# Nanobody edits at a helix and strand of a DUF4286 protein

The target is a bacterial protein of the DUF4286 family, and the sequence used may be a single domain of it. The binder is a nanobody, numbered sequentially along its chain.

Target sequence: MLVYSVTASVVKEVAPEWLHWMQRTHIPEVMATGFFTDYTLHRLVQPVVDPERVTFNIHYRCASMGELARYRKEAAPALQQAHQQRYGERVLAFRSILSEL

Starting nanobody: QVQLVESGGGLVQAGGSLRLSCAASGRTSGMLAMGWFRQAPGKEREFVAVVGVDDPGTDYAHSVKGRFTISRDNAKNTVYLQMNSLKPEDTAVYYCAVLKVDSSGRGRYYWGQGTQVTVSS

Here is the predicted structure of the unmutated complex.
Amino acid sequence: MLVYSVTASVVKEVAPEWLHWMQRTHIPEVMATGFFTDYTLHRLVQPVVDPERVTFNIHYRCASMGELARYRKEAAPALQQAHQQRYGERVLAFRSILSEL
Amino acid sequence: QVQLVESGGGLVQAGGSLRLSCAASGRTSGMLAMGWFRQAPGKEREFVAVVGVDDPGTDYAHSVKGRFTISRDNAKNTVYLQMNSLKPEDTAVYYCAVLKVDSSGRGRYYWGQGTQVTVSS
């Protein structure tokens, strides 16, 4: 299994609203694409990198690199655009691909 | 585990209407969203509509916007899909789905058995 890891650094003032939107709207839409079997969502507790920001991580599990490549080409642009339009620079995202051992 | 029971499918002429319903029961803690997907013969399952469990936010596939309306009865853990102005291309098995976070903290869609919708020309 592969893990599509999205780490989000969110301005603390919008973090509660962003978390609500993520769980109730954005993550359901990502999952609705059918490319991912499941996800986990965590808040970074330590270290505190920037006290004005809250860091979250989403792990989306995917069966293969081929399926992940399809997601990133076919579905991700619209989903990332929707996120960017809503939050702009108040959320910075880092994305990586992990393989489960 | 959560159980999903769909009803309301059937045969209808183009231009007609149907109302699907789906009740969630069993292990319903951690539900975030309920929705509908469909699968036509020879095609991949596709998203139709979703509504939030504790938040009334909705979203629709482009192909059904303006014709389909999703709603939820909060007291009954039941989701509805009102399908108007039906077209032959809406013919599919419609699956109820719930996005739920389990006790291990893992979120995924859980699926009903599906209900057939057939739209004749």

The target's site combines a helical stretch, including Arg24, Pro28, Glu29, Met31 and Ala32, with a strand running from Thr37 to Leu41. Arg61 and Arg70 also belong to it. All structures and binding outcomes here are computed rather than measured.

Each candidate is made from the incumbent, the best design so far, and compared with it. Edited residues always belong to the nanobody.

## CDR2 and CDR3 against the strand and helix

The first candidate has histidine in place of Arg108, a CDR3 residue that packs against the target's Asp38 and forms a salt bridge with it. The predicted effect is unfavorable for binding, so arginine stays. His108 still touches Asp38, but the salt bridge is gone. Histidine is shorter and mostly uncharged at neutral pH, which probably makes it a poorer partner for a carboxylate.

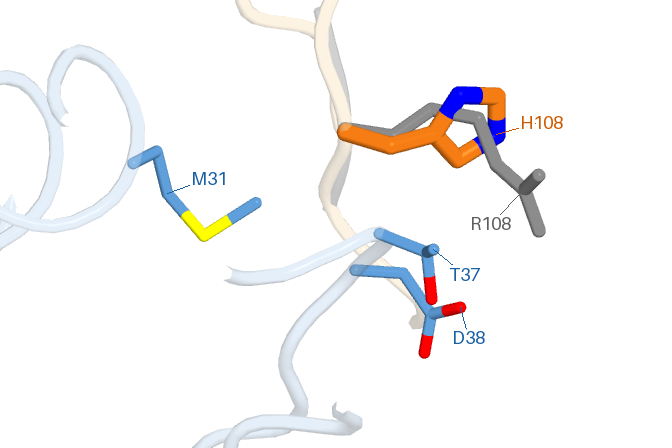
Histidine in place of Arg108 near the target's Met31, Thr37 and Asp38, with the old side chain gray, the new one orange and target residues blue. These views use one predicted model apiece and draw its polar contacts as dashes; the text counts only contacts that most of the models share.

Next come phenylalanine in place of Gly52 in CDR2 and phenylalanine in place of Tyr109 in CDR3. Gly52 has no steady contact, while Tyr109 lies against the target's Met31 and Ala32 and hydrogen-bonds to the backbone of Pro28. With these edits, the modelled hold on the target tightens, and this candidate becomes the incumbent.

Phe52 covers the target's Pro28, Glu29 and Ala32, and Phe109 keeps only Met31. Elsewhere, the binder's Leu32 reaches Pro28 and its Phe37 reaches Gly34. Its Asp59 no longer sits close to the like-charged Glu29, although its Glu44 nears Glu67 and its Arg108 loses the salt bridge. Burying more of the helix is a plausible benefit, but the two edits share the result.

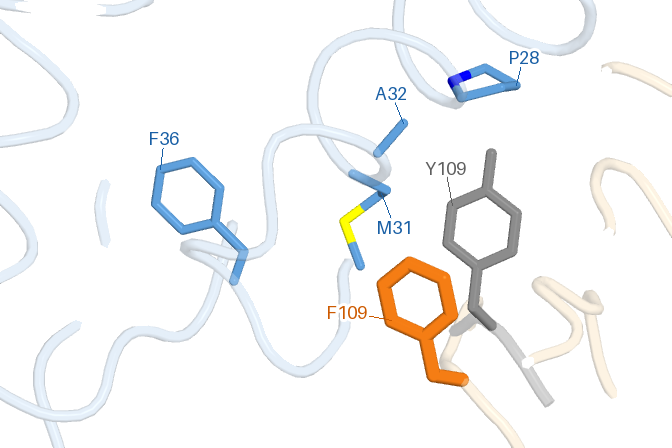
Phenylalanine in place of Tyr109, with the target's Pro28, Met31, Ala32 and Phe36.

Now methionine goes in place of Gly107, a CDR3 residue whose backbone hydrogen-bonds to that of the target's Tyr39. Modelled with the target, this variant appears a far weaker binder and is set aside. It has no reliable pose from which to read contacts. Backbone pairing brings two chains very close, so there may be no room for a side chain.

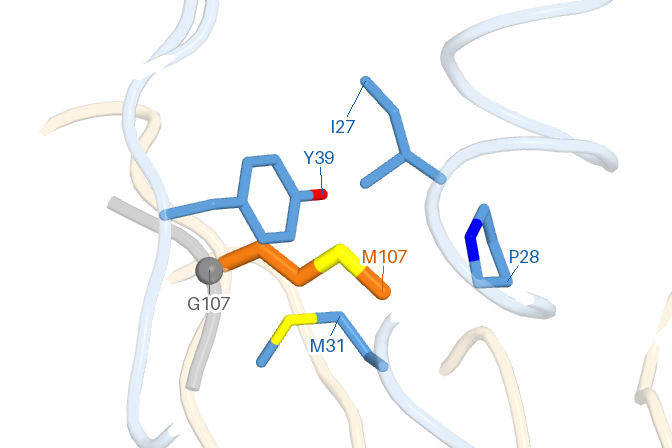
Methionine in place of Gly107, overlaid on the incumbent's pose beside the target's Ile27, Pro28, Met31 and Tyr39.

The following candidate combines asparagine in place of Arg106 with leucine in place of Gly107. Arg106 rests on the target's Asp38 and Thr40, forming a salt bridge with the former while sitting near the like-charged Arg61; Gly107 pairs with Tyr39. The binder is expected to bind much less tightly, and neither edit is kept. No dependable pose emerges. Leucine could crowd the strand as methionine may, but the lost arginine could also contribute.

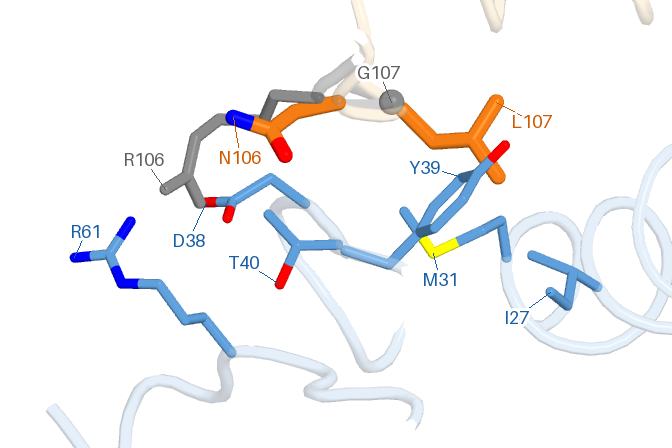
Asparagine in place of Arg106 and leucine in place of Gly107, overlaid on the incumbent's pose near the target's Asp38, Tyr39, Thr40 and Arg61.

Asparagine in place of Phe52 comes together with valine in place of Leu99 in CDR3. Both old residues touch the target's Pro28, with Phe52 also on Glu29 and Ala32, and Leu99 on Met31. Following these edits, predicted binding is sharply reduced, and the incumbent stands. The binder's placement becomes uncertain. Both replacements offer less nonpolar surface to the helix, a likely cost that cannot be divided between them.

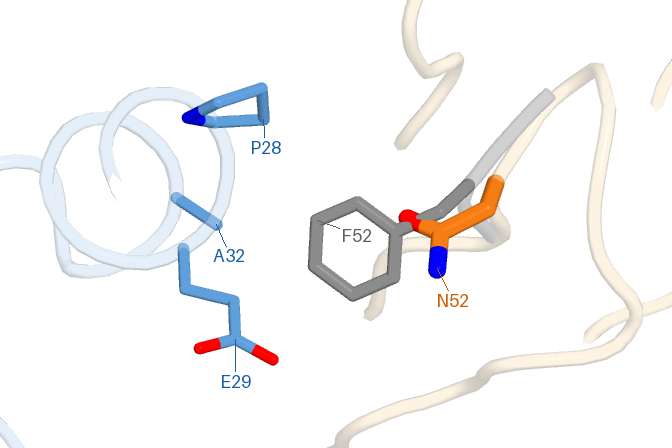
Asparagine in place of Phe52, overlaid on the incumbent's pose with the target's Pro28, Glu29 and Ala32.

Another candidate puts tryptophan in place of Gly107, the backbone partner of the target's Tyr39. In the prediction it ends up binding far worse, so glycine remains. The model finds no convincing arrangement of the complex. An indole can bury a large surface where a cavity awaits it, and this position probably offers none.

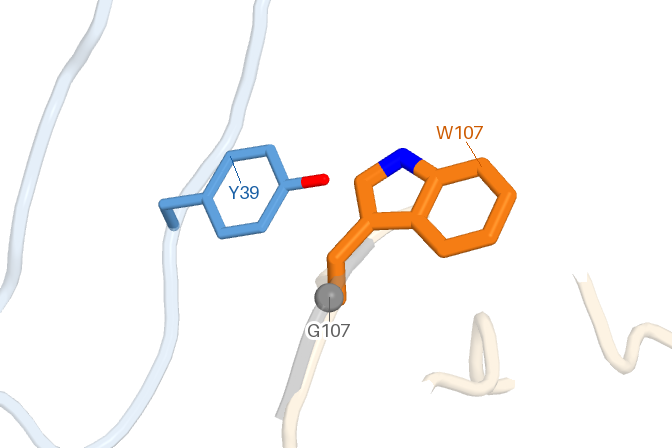
Tryptophan in place of Gly107, with the target's Tyr39.

## Residues around the target's Pro28 and Tyr39

Tryptophan in place of Phe52 enlarges the ring that lies over the target's Pro28, Glu29 and Ala32. The computed effect is strongly unfavorable for binding, and the edit is dropped. With no trustworthy pose, the cause is open. Aromatic character alone is evidently insufficient, and the larger ring may not fit between CDR2 and the helix.

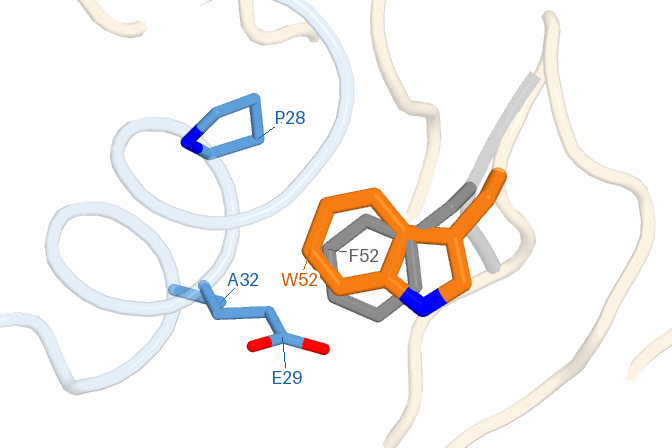
Tryptophan in place of Phe52, with the target's Pro28, Glu29 and Ala32.

Then comes asparagine in place of Leu99, which sits against the target's Pro28 and Met31. The predicted grip loosens greatly, so leucine is retained. Asn99 hydrogen-bonds to the target's Tyr39 but gives up that packing. The binder's Leu32 also leaves Pro28 and its Phe52 leaves Glu29, while Arg108 regains its salt bridge to Asp38 and approaches Arg61. The new polar contacts apparently cannot repay the lost nonpolar cover on the helix.

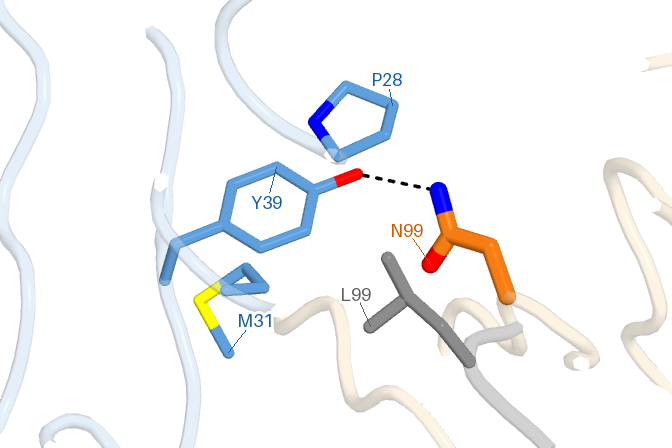
Asparagine in place of Leu99, with the target's Pro28, Met31 and Tyr39.

The next pair is methionine in place of Phe52, the ring on the target's helix, and valine in place of Gly107, which pairs with the target's Tyr39. The modelled variant looks a much weaker binder and is discarded. It yields no credible pose. Since other replacements of Gly107 do similar damage alone, this candidate says little about methionine at position 52.

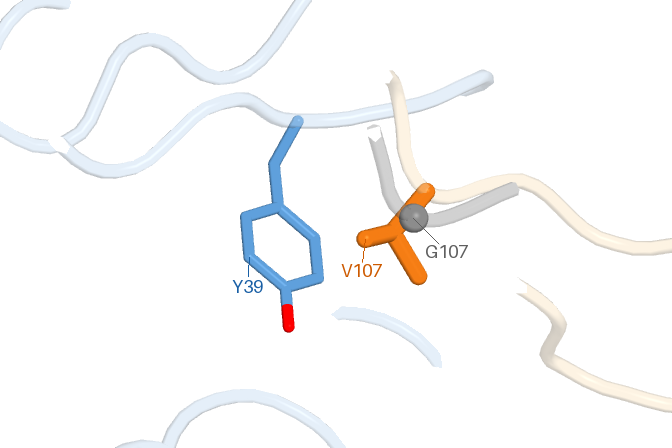
Valine in place of Gly107, with the target's Tyr39.

Phenylalanine in place of Leu32 in CDR1 is joined by isoleucine in place of Val101 in CDR3. Leu32 contacts the target's Pro28, whereas Val101 only grazes Tyr39. This binder is expected to bind far less tightly, and the incumbent is unchanged. Its position on the target is unresolved. Both edits add bulk, so crowding is possible, but neither can be singled out.

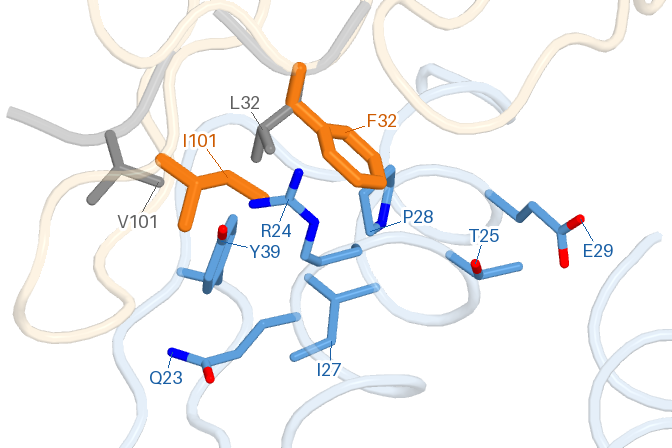
Phenylalanine in place of Leu32 and isoleucine in place of Val101, overlaid on the incumbent's pose near the target's Gln23, Arg24, Pro28 and Tyr39.

Leucine in place of Asp55 in CDR2 accompanies threonine in place of Gly107. Asp55 just brushes the target's Thr25, and Gly107 bonds to the backbone of Tyr39. After these edits, computed binding falls steeply, and both are abandoned. Again no pose is well supported. A branched side chain at 107 could account for this by itself, leaving the preference at 55 unknown.

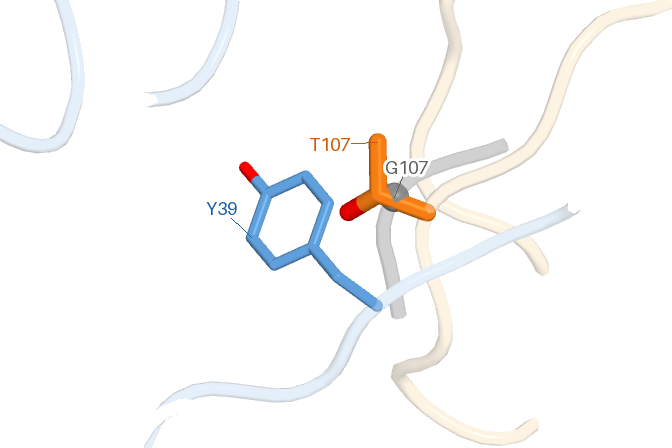
Threonine in place of Gly107, with the target's Tyr39.

Aspartate in place of Val101 puts a charge where the binder has only glancing contact with the target's Tyr39. The design ends up binding better in the model and becomes the incumbent. Asp101 hydrogen-bonds to Tyr39, and the binder's Gly105 gains a backbone hydrogen bond with the target's Leu41. Arg106 gives up its contact and salt bridge with Asp38, but also moves clear of Arg61. A carboxylate is a good acceptor for a tyrosine hydroxyl, and it may help CDR3 settle further along the strand.

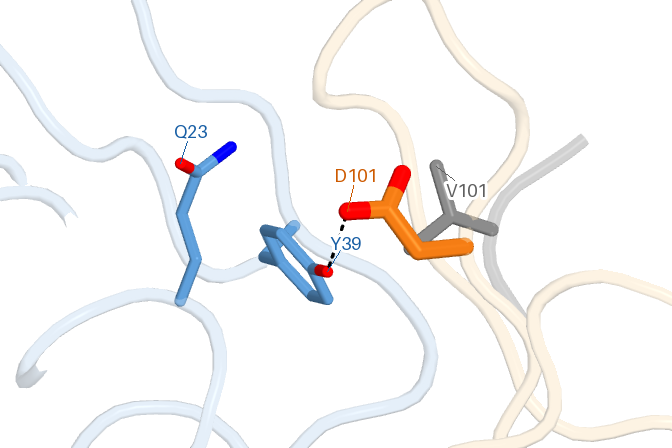
Aspartate in place of Val101, with the target's Gln23 and Tyr39.

## CDR3 along the target's Tyr39 to Leu41

Alanine in place of Gly107 adds just a methyl group to the residue paired with the target's Tyr39. The predicted effect on binding is severely unfavorable, and glycine stays. Even this small edit leaves no reliable pose. The likeliest reading of all the variants here is that the position has no space for a side chain, or needs backbone angles that only glycine adopts easily.

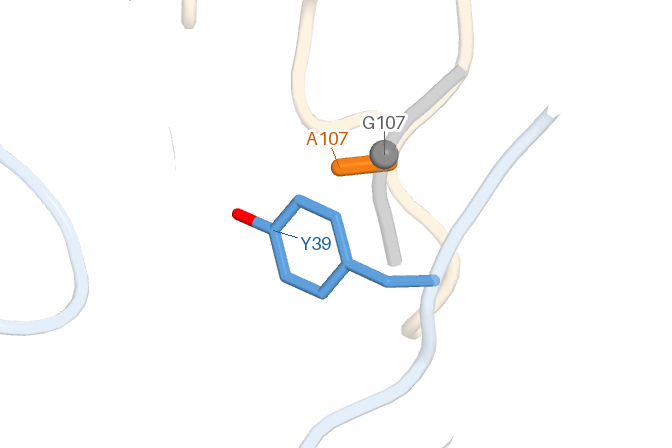
Alanine in place of Gly107, with the target's Tyr39.

Next is methionine in place of Arg106, which in this incumbent leans only on the target's Thr40. The modelled hold loosens, so arginine is kept. Met106 packs on Thr40 too, and the contacts therefore do not explain the difference.

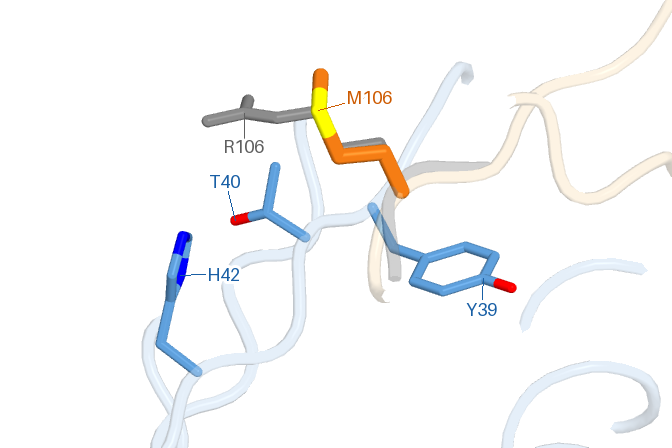
Methionine in place of Arg106, with the target's Tyr39, Thr40 and His42.

Lysine in place of Asp101 comes with valine in place of Gly105. Asp101 hydrogen-bonds to the target's Tyr39, and Gly105 to the backbone of Leu41. In the modelled complex this variant seems a weaker binder, and it is not carried forward. Lys101 bonds to the target's Gln23 instead, while Val105 preserves the backbone bond. Losing the link to Tyr39 may be the cost, though valine could also strain the loop.

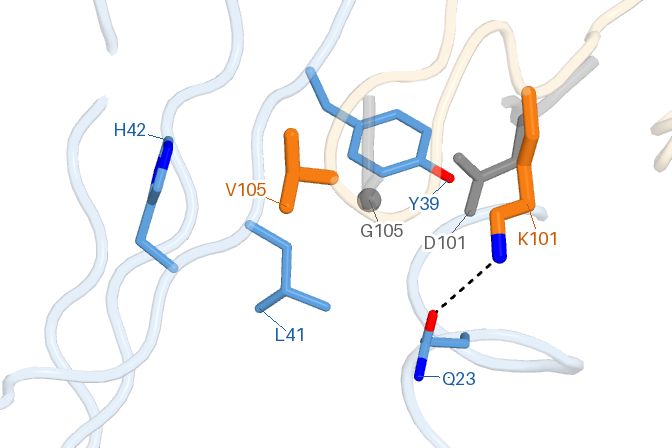
Lysine in place of Asp101 and valine in place of Gly105, with the target's Gln23, Tyr39, Leu41 and His42.

## The helix face and its junction with the strand

Isoleucine in place of Phe52 swaps the ring on the target's Pro28, Glu29 and Ala32 for a branched chain. The binder is expected to bind less tightly, and phenylalanine remains. Ile52 still touches Pro28 and Glu29 but misses Ala32. Together with the tryptophan result, this suggests a narrow size window, with isoleucine covering too little and tryptophan taking too much room.

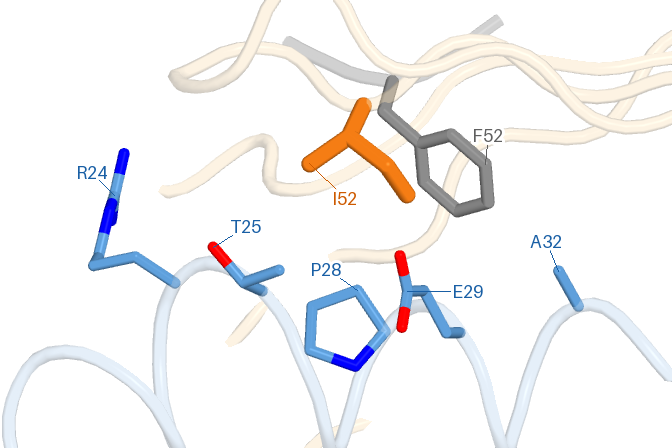
Isoleucine in place of Phe52, with the target's Arg24, Thr25, Pro28, Glu29 and Ala32.

Arginine in place of Leu32 brings a long, charged side chain to a CDR1 position that touches the target's Pro28. Following this edit, predicted binding is greatly reduced, and the incumbent holds. Arg32 trades Pro28 for a hydrogen bond to Tyr39. Elsewhere the binder's Phe37 leaves Gly34, Phe52 leaves Ala32 and Gly105 loses its bond to Leu41, while Arg106 returns to Asp38 and the vicinity of Arg61. Such scattered changes suggest that arginine shifts the binder's whole seating.

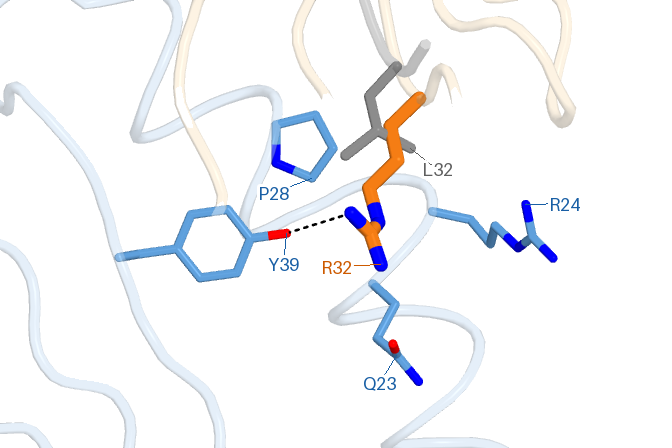
Arginine in place of Leu32, with the target's Gln23, Arg24, Pro28 and Tyr39.

Valine in place of Phe109 removes a ring that rests on the target's Met31. This candidate ends up with better predicted binding and takes over as incumbent. Val109 lacks the Met31 contact but forms a backbone hydrogen bond with the target's Thr37. The framework's Phe37 gains Thr33, and Arg108 recovers its salt bridge with Asp38, albeit close to Arg61. Valine is compact and favors extended backbones, so it probably lets CDR3 lie closer to the strand.

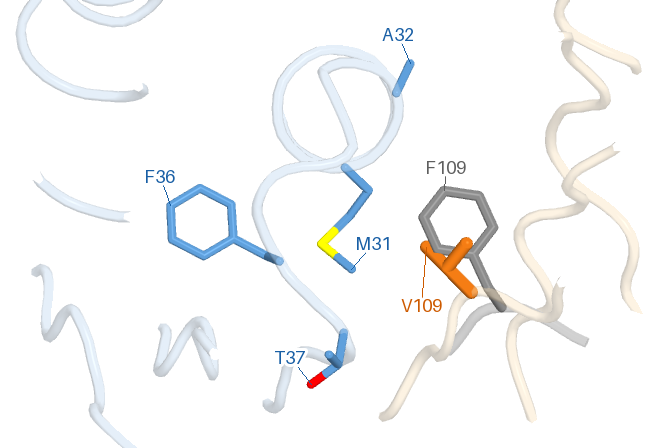
Valine in place of Phe109, with the target's Met31, Ala32, Phe36 and Thr37.

## The whole interface

That last incumbent is the best design overall, with phenylalanine in place of Gly52, aspartate in place of Val101 and valine in place of Tyr109. It is predicted to bind far better than the starting nanobody, and its interface is modelled with confidence.

Final nanobody: QVQLVESGGGLVQAGGSLRLSCAASGRTSGMLAMGWFRQAPGKEREFVAVVFVDDPGTDYAHSVKGRFTISRDNAKNTVYLQMNSLKPEDTAVYYCAVLKDDSSGRGRVYWGQGTQVTVSS

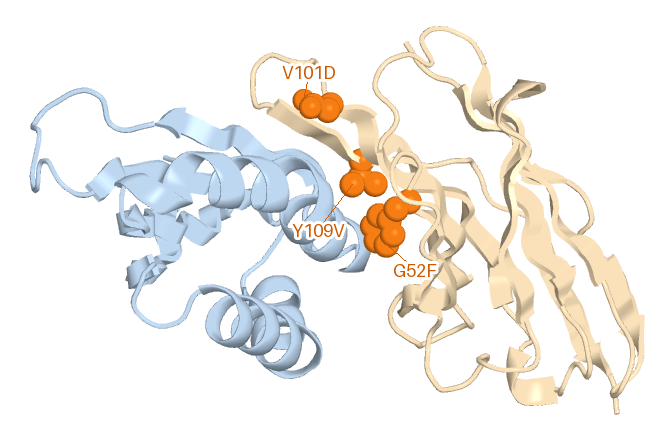
The final complex, with the target pale blue, the binder pale orange and side chains that differ from the start as orange spheres.

Along the target's strand, the predictions favor backbone pairing: the binder's Gly105 with Leu41, Gly107 with Tyr39 and Val109 with Thr37. They call for glycine at 107, prefer compact valine to phenylalanine at 109, and favor arginine at 106 and 108, facing Thr40 and Asp38. Aspartate is preferred to valine at 101, although its bond to Tyr39 is not among the final model's steady contacts.

On the target's helix, they favor well-fitted nonpolar side chains: the binder's Phe52 over Pro28, Glu29 and Ala32, Leu99 on Pro28 and Met31, and leucine retained at 32. The binder's Phe37 and Val50 add packing, and its Asp54 and Glu44 form salt bridges with Arg24 and Arg70, though no candidate tests these positions.

The predictions argue against any side chain at 107, a larger ring or smaller branched chain at 52, and trading packing on Pro28 for a polar contact at 32 or 99.